# Binding a helical face of a putative pterin-4-alpha-carbinolamine dehydratase

The binder covers a mostly helical surface, a mix of nonpolar, polar and charged residues, on a putative pterin-4-alpha-carbinolamine dehydratase from Actinomycetota.

Target sequence: MTESSTPDPQRTLSNDEIAQQDLPGWARLAGGLFARFETGDFQTGLELVSAFGAAAEEAGHHPDLVLTYPALEVKLVSHDVGGITSRDIQLAQAFNGLAKVHSVSAAPAALAEVELALDTPDHEKIAPFWAAVLDYEQDGDELVDPSGRGPTMWFQKRDSEDAEASQRFHLDVWVSPDVAQDRISAATAAGGTVVDESQAPSFVVLADADGNKACICTSLDRAGTGS

Starting minibinder, 85 residues: GSPSIEASIVDDNTVRVKVGDKVVDLDASRPVTVVVRLDGVIVVVAGRRTNLDEDAEDVEFLLLFIIIKNGQITFRDVTLKQKKQ

Co-folded model of the target and the binder:
Amino acid sequence: MTESSTPDPQRTLSNDEIAQQDLPGWARLAGGLFARFETGDFQTGLELVSAFGAAAEEAGHHPDLVLTYPALEVKLVSHDVGGITSRDIQLAQAFNGLAKVHSVSAAPAALAEVELALDTPDHEKIAPFWAAVLDYEQDGDELVDPSGRGPTMWFQKRDSEDAEASQRFHLDVWVSPDVAQDRISAATAAGGTVVDESQAPSFVVLADADGNKACICTSLDRAGTGS
Amino acid sequence: GSPSIEASIVDDNTVRVKVGDKVVDLDASRPVTVVVRLDGVIVVVAGRRTNLDEDAEDVEFLLLFIIIKNGQITFRDVTLKQKKQ
């Protein structure tokens, strides 16, 4: 009896499993699986959107697409299970094939996604305020933009601090692992310092000259987050 | 079974695709996408590769077949190359 190779379309893949896929040009960022196709002009972009749309309709699984004059950016995520599944992987591979037929290259180094992190001793007391201000929805312990355009806000537990709490918000800047060191190097060349690299390559904490912190984040070494 | 899939060059701008009993001639002077709905639903994309040398003696097409069946997506790409007519 031959074992079936049909993957479970509802199972979420770990970041290690995603990294093992043959997905040149794609990056796993905070919100999903992303690619940037450098189409070069709007007509080429329209043709690629049409091809991606046809494949998505036949597959019954759909991307988010952002078309601009020079590029088509693509986001894949399986919203029904809140993660990346074989459906996303298979469509990403199909989209790579379609881009090849259209002579369009991917530019994964240009991809980034920003999240907002807010330090709080008790996120339940403040999350309703931020959801109201942003008109965001709560998704577990995070606040998300239902339109998909604004950055996700998440809350970092910080027990009460003395008067020295000078920064409560920081940015998490997710990038492809291939560019993380270049991004860190550019930031330090521009006057920043590395504050904590003990969790590299998952994230590296940087600070500006005033001590304001930001994190450069990748999907690496995040297998089993919370395990 | 999958239906048979055959592709051939008709002329410098045209590719013929046969999927089972269906035959489609595609003007592939620019990339074109067609959906052939036959047992297992097949999406066909054909694109002419642009040669940098206008004196090239060959025409070349890249076809991508996307086969969607039983909740699975499979891919087959084919390069067709022939002397210009």

All structures and outcomes here are computed predictions, not measurements. Each variant is compared with the template, the best design so far. Mutated residues belong to the binder, and their contact partners to the target.

## 1. Pro31 and Phe75

Glutamate goes in place of loop residue Pro31 and leucine in place of Phe75 on strand 7; the starting design has no reliable pose to show their contacts. Predicted binding is weaker. The variant's placement is also uncertain, leaving the cause unknown.

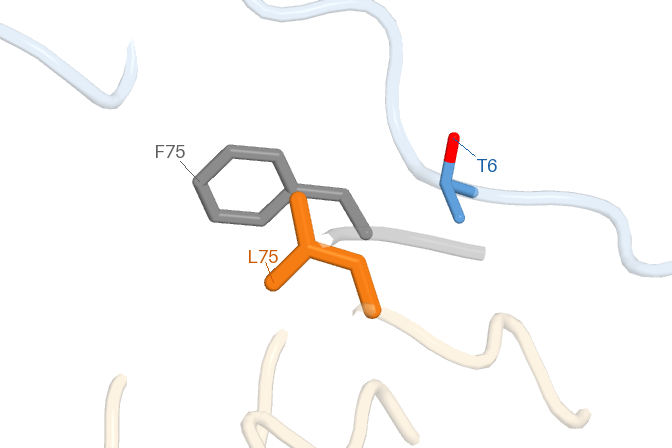
Leucine (orange) in place of Phe75 (gray), with target Thr6 (blue) and the old binder laid onto the new pose. The close-ups each come from a single predicted structure, whose polar contacts are dashed; the discussion ignores those that don't recur across predictions.

## 2. Val35 and Arg37

Strand 4 takes glutamate in place of Val35 and glycine in place of Arg37, whose contacts are likewise unknown. The pair is computed to be unfavorable. No dependable pose emerges to explain why.

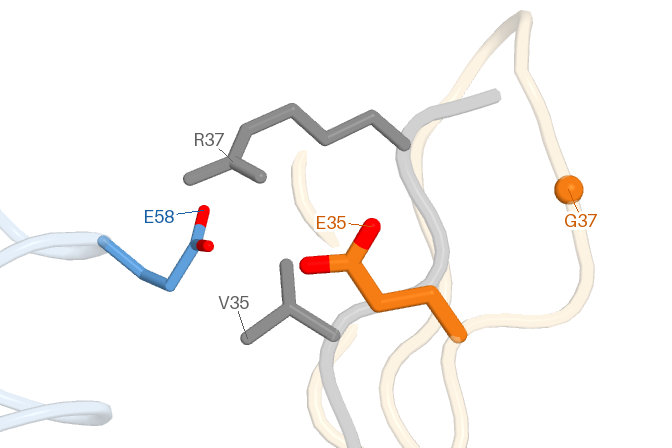
Glutamate and glycine in place of Val35 and Arg37, with target Glu58.

## 3. Arg37 and Ile42

With contacts still unknown, tyrosine goes in place of Arg37 and serine in place of Ile42 on strand 5. Predicted binding is far stronger, and this becomes the template. Ser42 rests against target Glu58 and hydrogen-bonds to it, while Tyr37 finds no lasting partner. A hydroxyl plausibly suits that carboxylate better than isoleucine does, though neither mutation is tested alone.

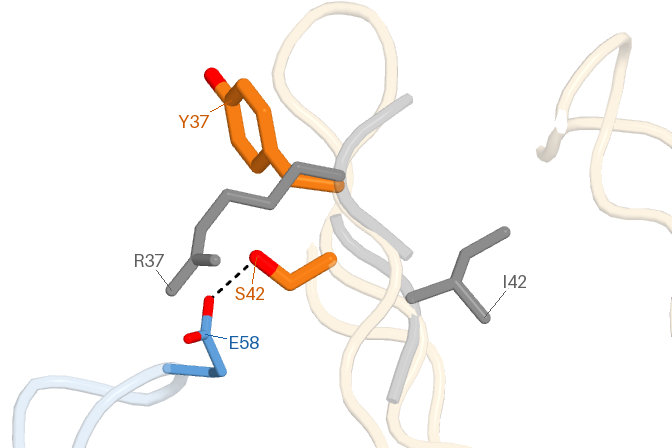
Serine and tyrosine in place of Ile42 and Arg37, with target Glu58.

## 4. Val35 and Ala46

This variant has lysine in place of Val35, which touches target Glu58, and methionine in place of Ala46, which meets Val101 from strand 5. It is predicted to bind far more weakly. The pose becomes unreliable; either longer side chain may crowd the interface.

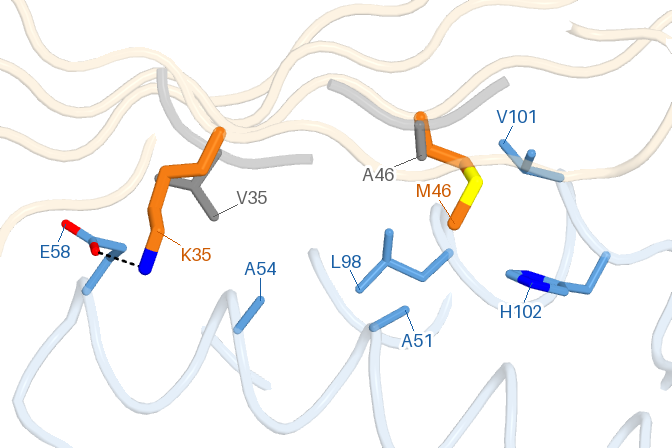
Methionine and lysine in place of Ala46 and Val35, with target residues including Glu58 and Val101.

## 5. Gly20 and Gln72

Aspartate goes in place of both Gly20, a loop residue without consistent contacts, and Gln72, which hydrogen-bonds to target Gln90 from strand 7. Predicted binding is much weaker. No clear pose remains; losing glutamine's bond or adding negative charge could be responsible.

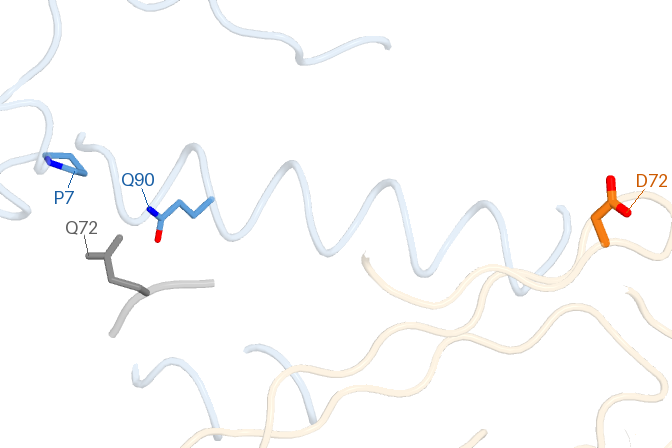
Aspartate in place of Gln72, overlaid on the template's pose, with target Pro7 and Gln90.

## 6. Ala46 and Asp77

Methionine in place of Ala46, against target Val101, accompanies leucine in place of Asp77, whose salt bridge links strand 7 to Lys100. The combination is computed to be highly unfavorable. Placement is uncertain, but leucine cannot form a salt bridge, and methionine may again be too large.

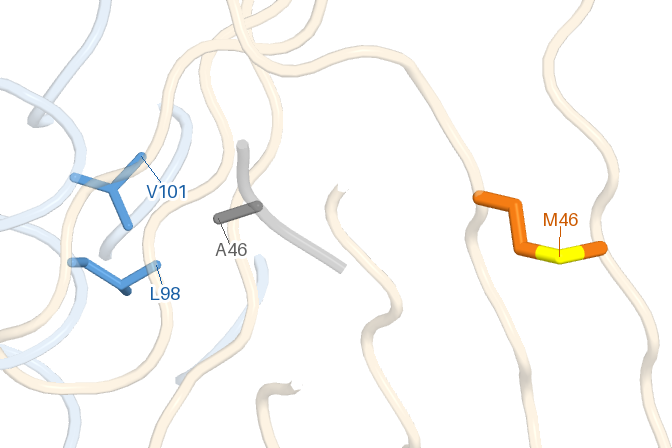
Methionine in place of Ala46, overlaid on the template's pose, with target Leu98 and Val101.

## 7. Ser42 and Arg48

Strand 5 receives asparagine in place of Ser42, partner to target Glu58, and phenylalanine in place of Arg48, which touches Val101 and hydrogen-bonds to its backbone and to Ser103. Predicted binding is far weaker. Asn42 keeps serine's contacts and binder Tyr37 gains a hydrogen bond to Glu58, but Phe48 only leans on Val101. Arginine's lost bonds are the likelier cause.

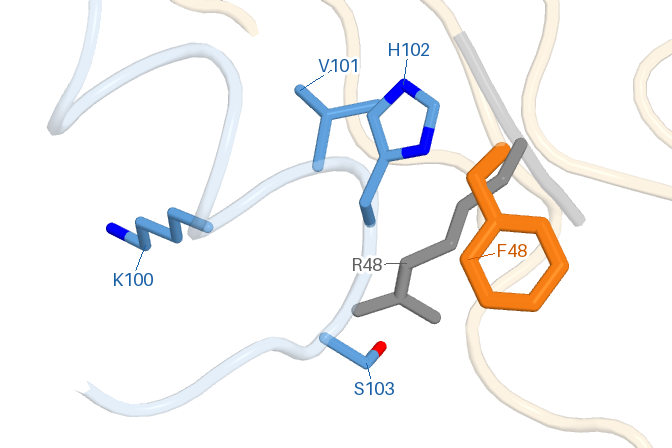
Phenylalanine in place of Arg48, with target Lys100 through Ser103.

## 8. Leu64 and Ile66

On strand 6, lysine goes in place of Leu64, which covers target Gly97, Leu98 and Val101, and tryptophan in place of Ile66, which covers Ala94 and Leu98. The variant is predicted to bind much more weakly. It has no trustworthy pose; this nonpolar patch probably resists the charge, the bulk or both.

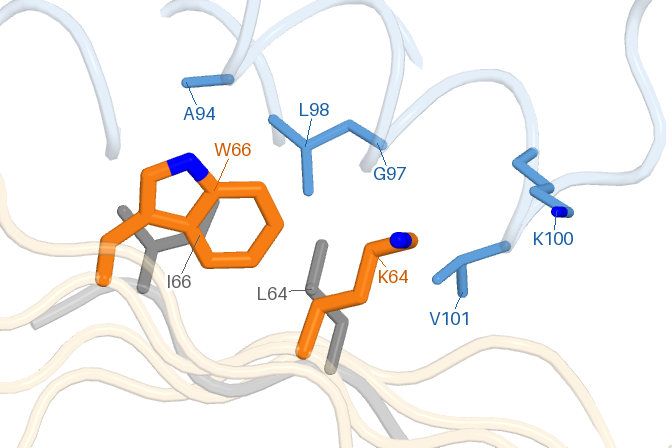
Lysine and tryptophan in place of Leu64 and Ile66, with target residues including Ala94 and Leu98.

## 9. Gly47 and Asp77

Alanine goes in place of Gly47, which grazes target Val101, and glutamate in place of Asp77, paired with Lys100. Predicted binding is stronger, and both mutations enter the template. The contacts are unchanged and do not explain the gain. Alanine may steady strand 5, or glutamate may reach the lysine more comfortably.

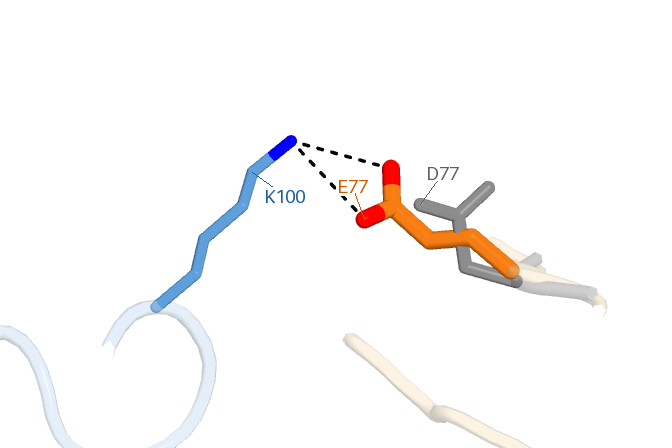
Glutamate in place of Asp77, with target Lys100.

## 10. Leu62 and Leu64

Strand 6 takes glutamate in place of Leu62, against target Lys100 and Val101, and tyrosine in place of Leu64, against Gly97 and Leu98. The pair is computed to be unfavorable. Glu62 forms a salt bridge with Lys100, and Tyr64 covers more helix and hydrogen-bonds to Gln93's backbone. These gains may not repay the loss of Leu62's packing and of binder Ile73's backbone hydrogen bond to Gln90.

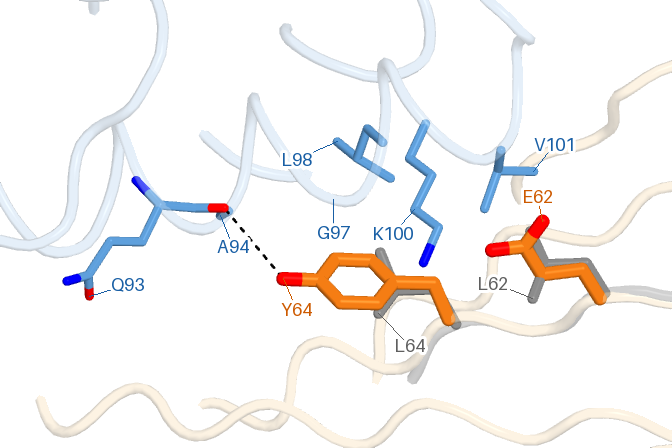
Tyrosine and glutamate in place of Leu64 and Leu62, with target residues including Gln93 and Lys100.

## 11. Arg30 and Leu62

Aspartate goes in place of loop residue Arg30, salt-bridged to target Glu47, and alanine in place of Leu62, against Lys100 and Val101. Predicted binding is far weaker. Neither new residue holds a contact: aspartate is probably repelled by Glu47, and alanine seems too short.

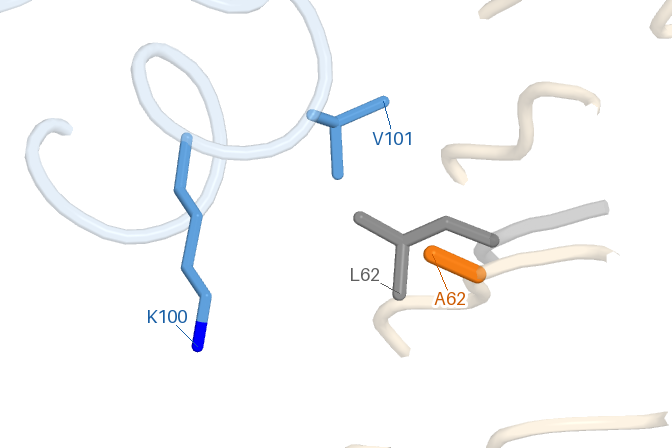
Alanine in place of Leu62, with target Lys100 and Val101.

## 12. Ser42 and Ile66

Asparagine in place of Ser42, bonded to target Glu58, joins tryptophan in place of Ile66, against Ala94 and Leu98. The result is computed to be very unfavorable. The pose is unresolved. Crowding by tryptophan is plausible, but both mutations have appeared in earlier losses.

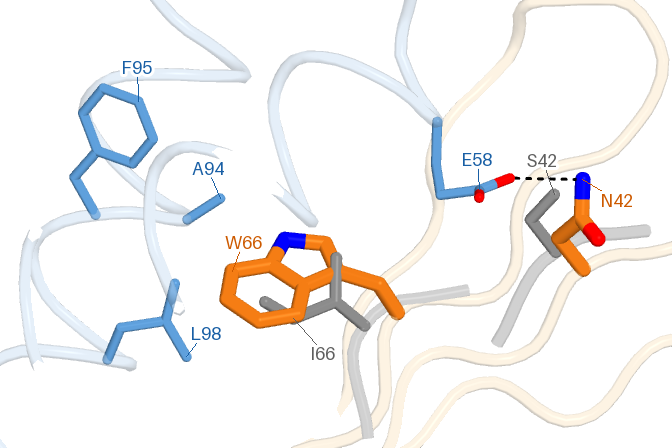
Tryptophan and asparagine in place of Ile66 and Ser42, with target Glu58, Ala94, Phe95 and Leu98.

## 13. Arg30 and Ile73

Lysine goes in place of Arg30, paired with target Glu47, and tyrosine in place of strand 7's Ile73, which touches Gln90 and Leu91 and bonds to Gln90 through its backbone. Predicted binding is about the same, so the template stays. The salt bridge and backbone bond disappear, perhaps offset by tyrosine's added contact with Ala94.

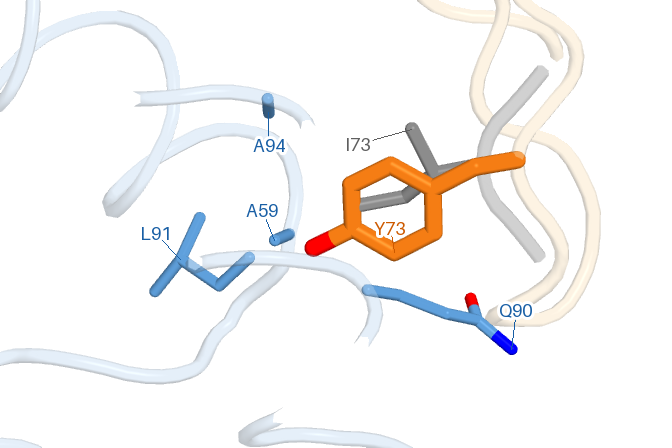
Tyrosine in place of Ile73, with target Ala59, Gln90, Leu91 and Ala94.

## 14. Ala47 and Arg48

This variant has serine in place of Ala47, which brushes target Val101, and leucine in place of Arg48, hydrogen-bonded to Val101 and Ser103. It is predicted to bind far more weakly. No reliable pose survives. As in variant 7, losing arginine's bonds is suspect, although serine may contribute.

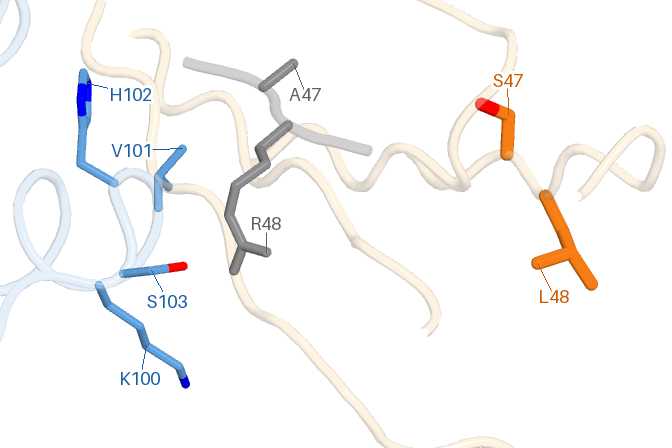
Leucine and serine in place of Arg48 and Ala47, overlaid on the template's pose, with target Lys100 through Ser103.

## 15. Thr33 and Ile73

Isoleucine goes in place of Thr33, which meets target Ala51 from strand 4, and leucine in place of Ile73, against Gln90 and Leu91. Computed binding is essentially unchanged, and neither mutation is kept. Their contacts persist, suggesting tolerance for similarly sized side chains.

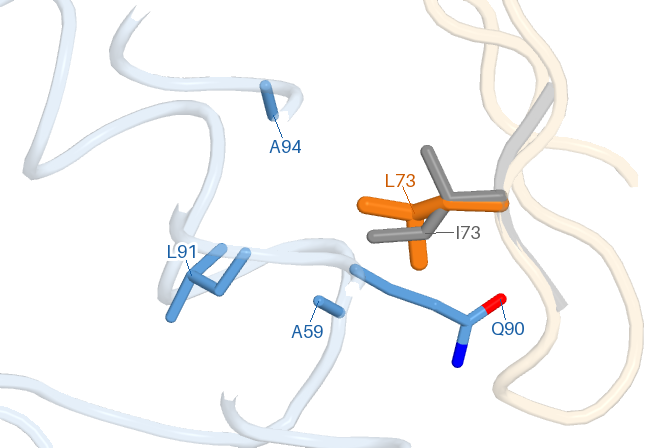
Leucine in place of Ile73, with target Ala59, Gln90, Leu91 and Ala94.

## 16. Tyr37 and Phe75

Arginine goes in place of Tyr37, which lacks a steady partner, and leucine in place of Phe75, against target Gln93 and Ala94. The variant is predicted to bind more tightly and becomes the template. Leu75 keeps those neighbors, while Arg37 adds a salt bridge to Glu58, the likelier source of the gain.

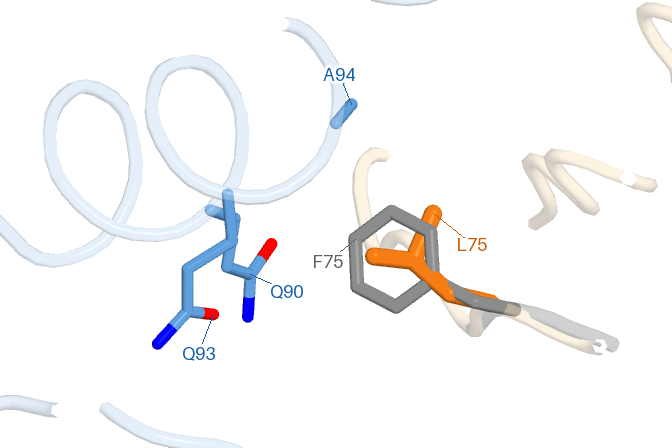
Leucine in place of Phe75, with target Gln90, Gln93 and Ala94.

## 17. Gln72 and Leu75

Asparagine goes in place of Gln72, which touches target Thr6 and hydrogen-bonds to Gln90, and isoleucine in place of Leu75, against Gln93 and Ala94. The pair is computed to be roughly neutral, and the template stands. The Thr6 contact goes, the others persist, and binder Leu64 reaches Val101, apparently an even trade.

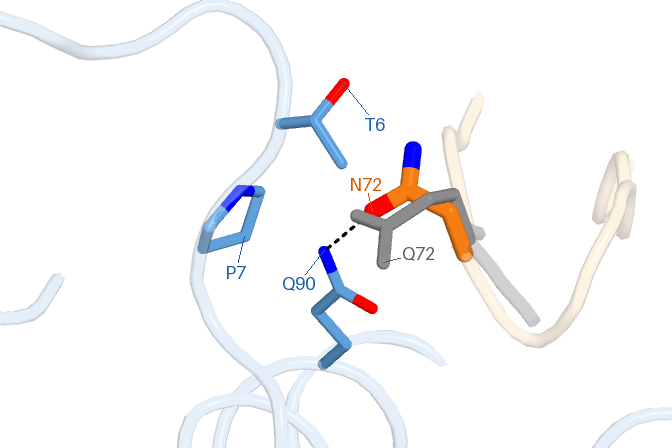
Asparagine in place of Gln72, with target Thr6, Pro7 and Gln90.

## 18. Ser42 and Ala47

Arginine goes in place of Ser42, hydrogen-bonded to target Glu58, and phenylalanine in place of Ala47, which skims Val101. Predicted binding is much weaker. Arg42 forms a salt bridge with Glu58 and Phe47 still only grazes Val101, so the contacts offer little explanation. Added bulk may strain strand 5.

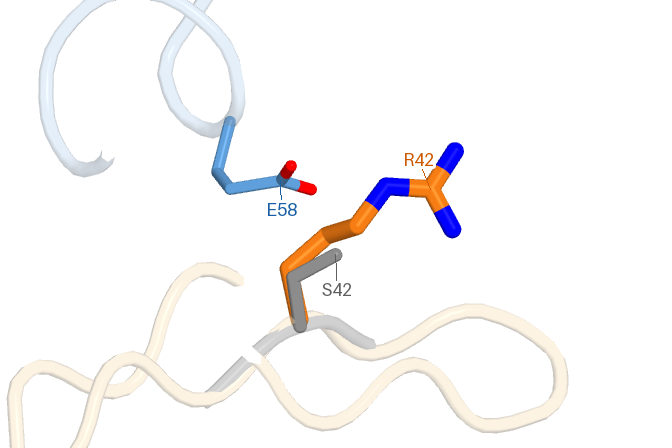
Arginine in place of Ser42, with target Glu58.

## The best design and what the target wants

Variant 16 is best overall: GSPSIEASIVDDNTVRVKVGDKVVDLDASRPVTVVVRLDGVSVVVAARRTNLDEDAEDVEFLLLFIIIKNGQITLREVTLKQKKQ

It is predicted to bind far more tightly than the start, with a confidently modelled interface. It carries serine in place of Ile42, alanine in place of Gly47, leucine in place of Phe75 and glutamate in place of Asp77.

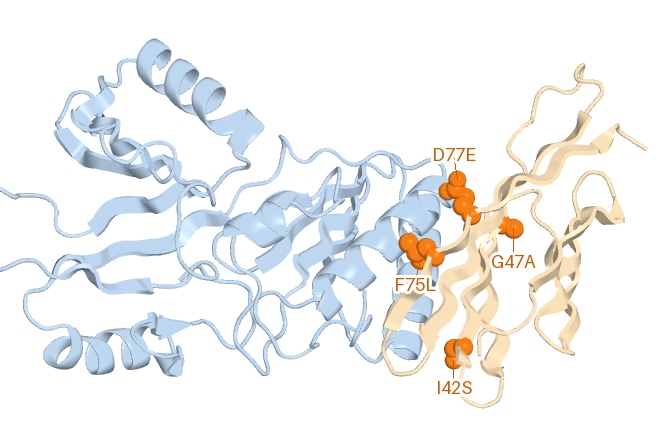
The final complex, target pale blue and binder pale orange, with side chains that differ from the start as orange spheres.

The predictions favor a sheet that lays aliphatic side chains along the target helix from Gln90 to Val101: binder Ala46, Leu62, Leu64, Ile66, Ile73 and Leu75. Leucine and isoleucine appear interchangeable at 73 and 75.

Around this core they favor polar partners: binder Ser42 and Arg37 for target Glu58, Gln72 for Gln90, Glu77 for Lys100, and Arg48 for Ser103. Binder Val35, Val44 and Ile68 also lie against Glu58. Binder Arg30 pairs with Glu47, though that bridge appears dispensable in one variant.

Because mutations come in pairs, individual blame is tentative. The predictions disfavor variants with larger residues at binder positions 42, 46 or 66, charge at 35 or 64, aspartate at 30 or 72, alanine or glutamate at 62, and nonpolar residues at 48 or 77.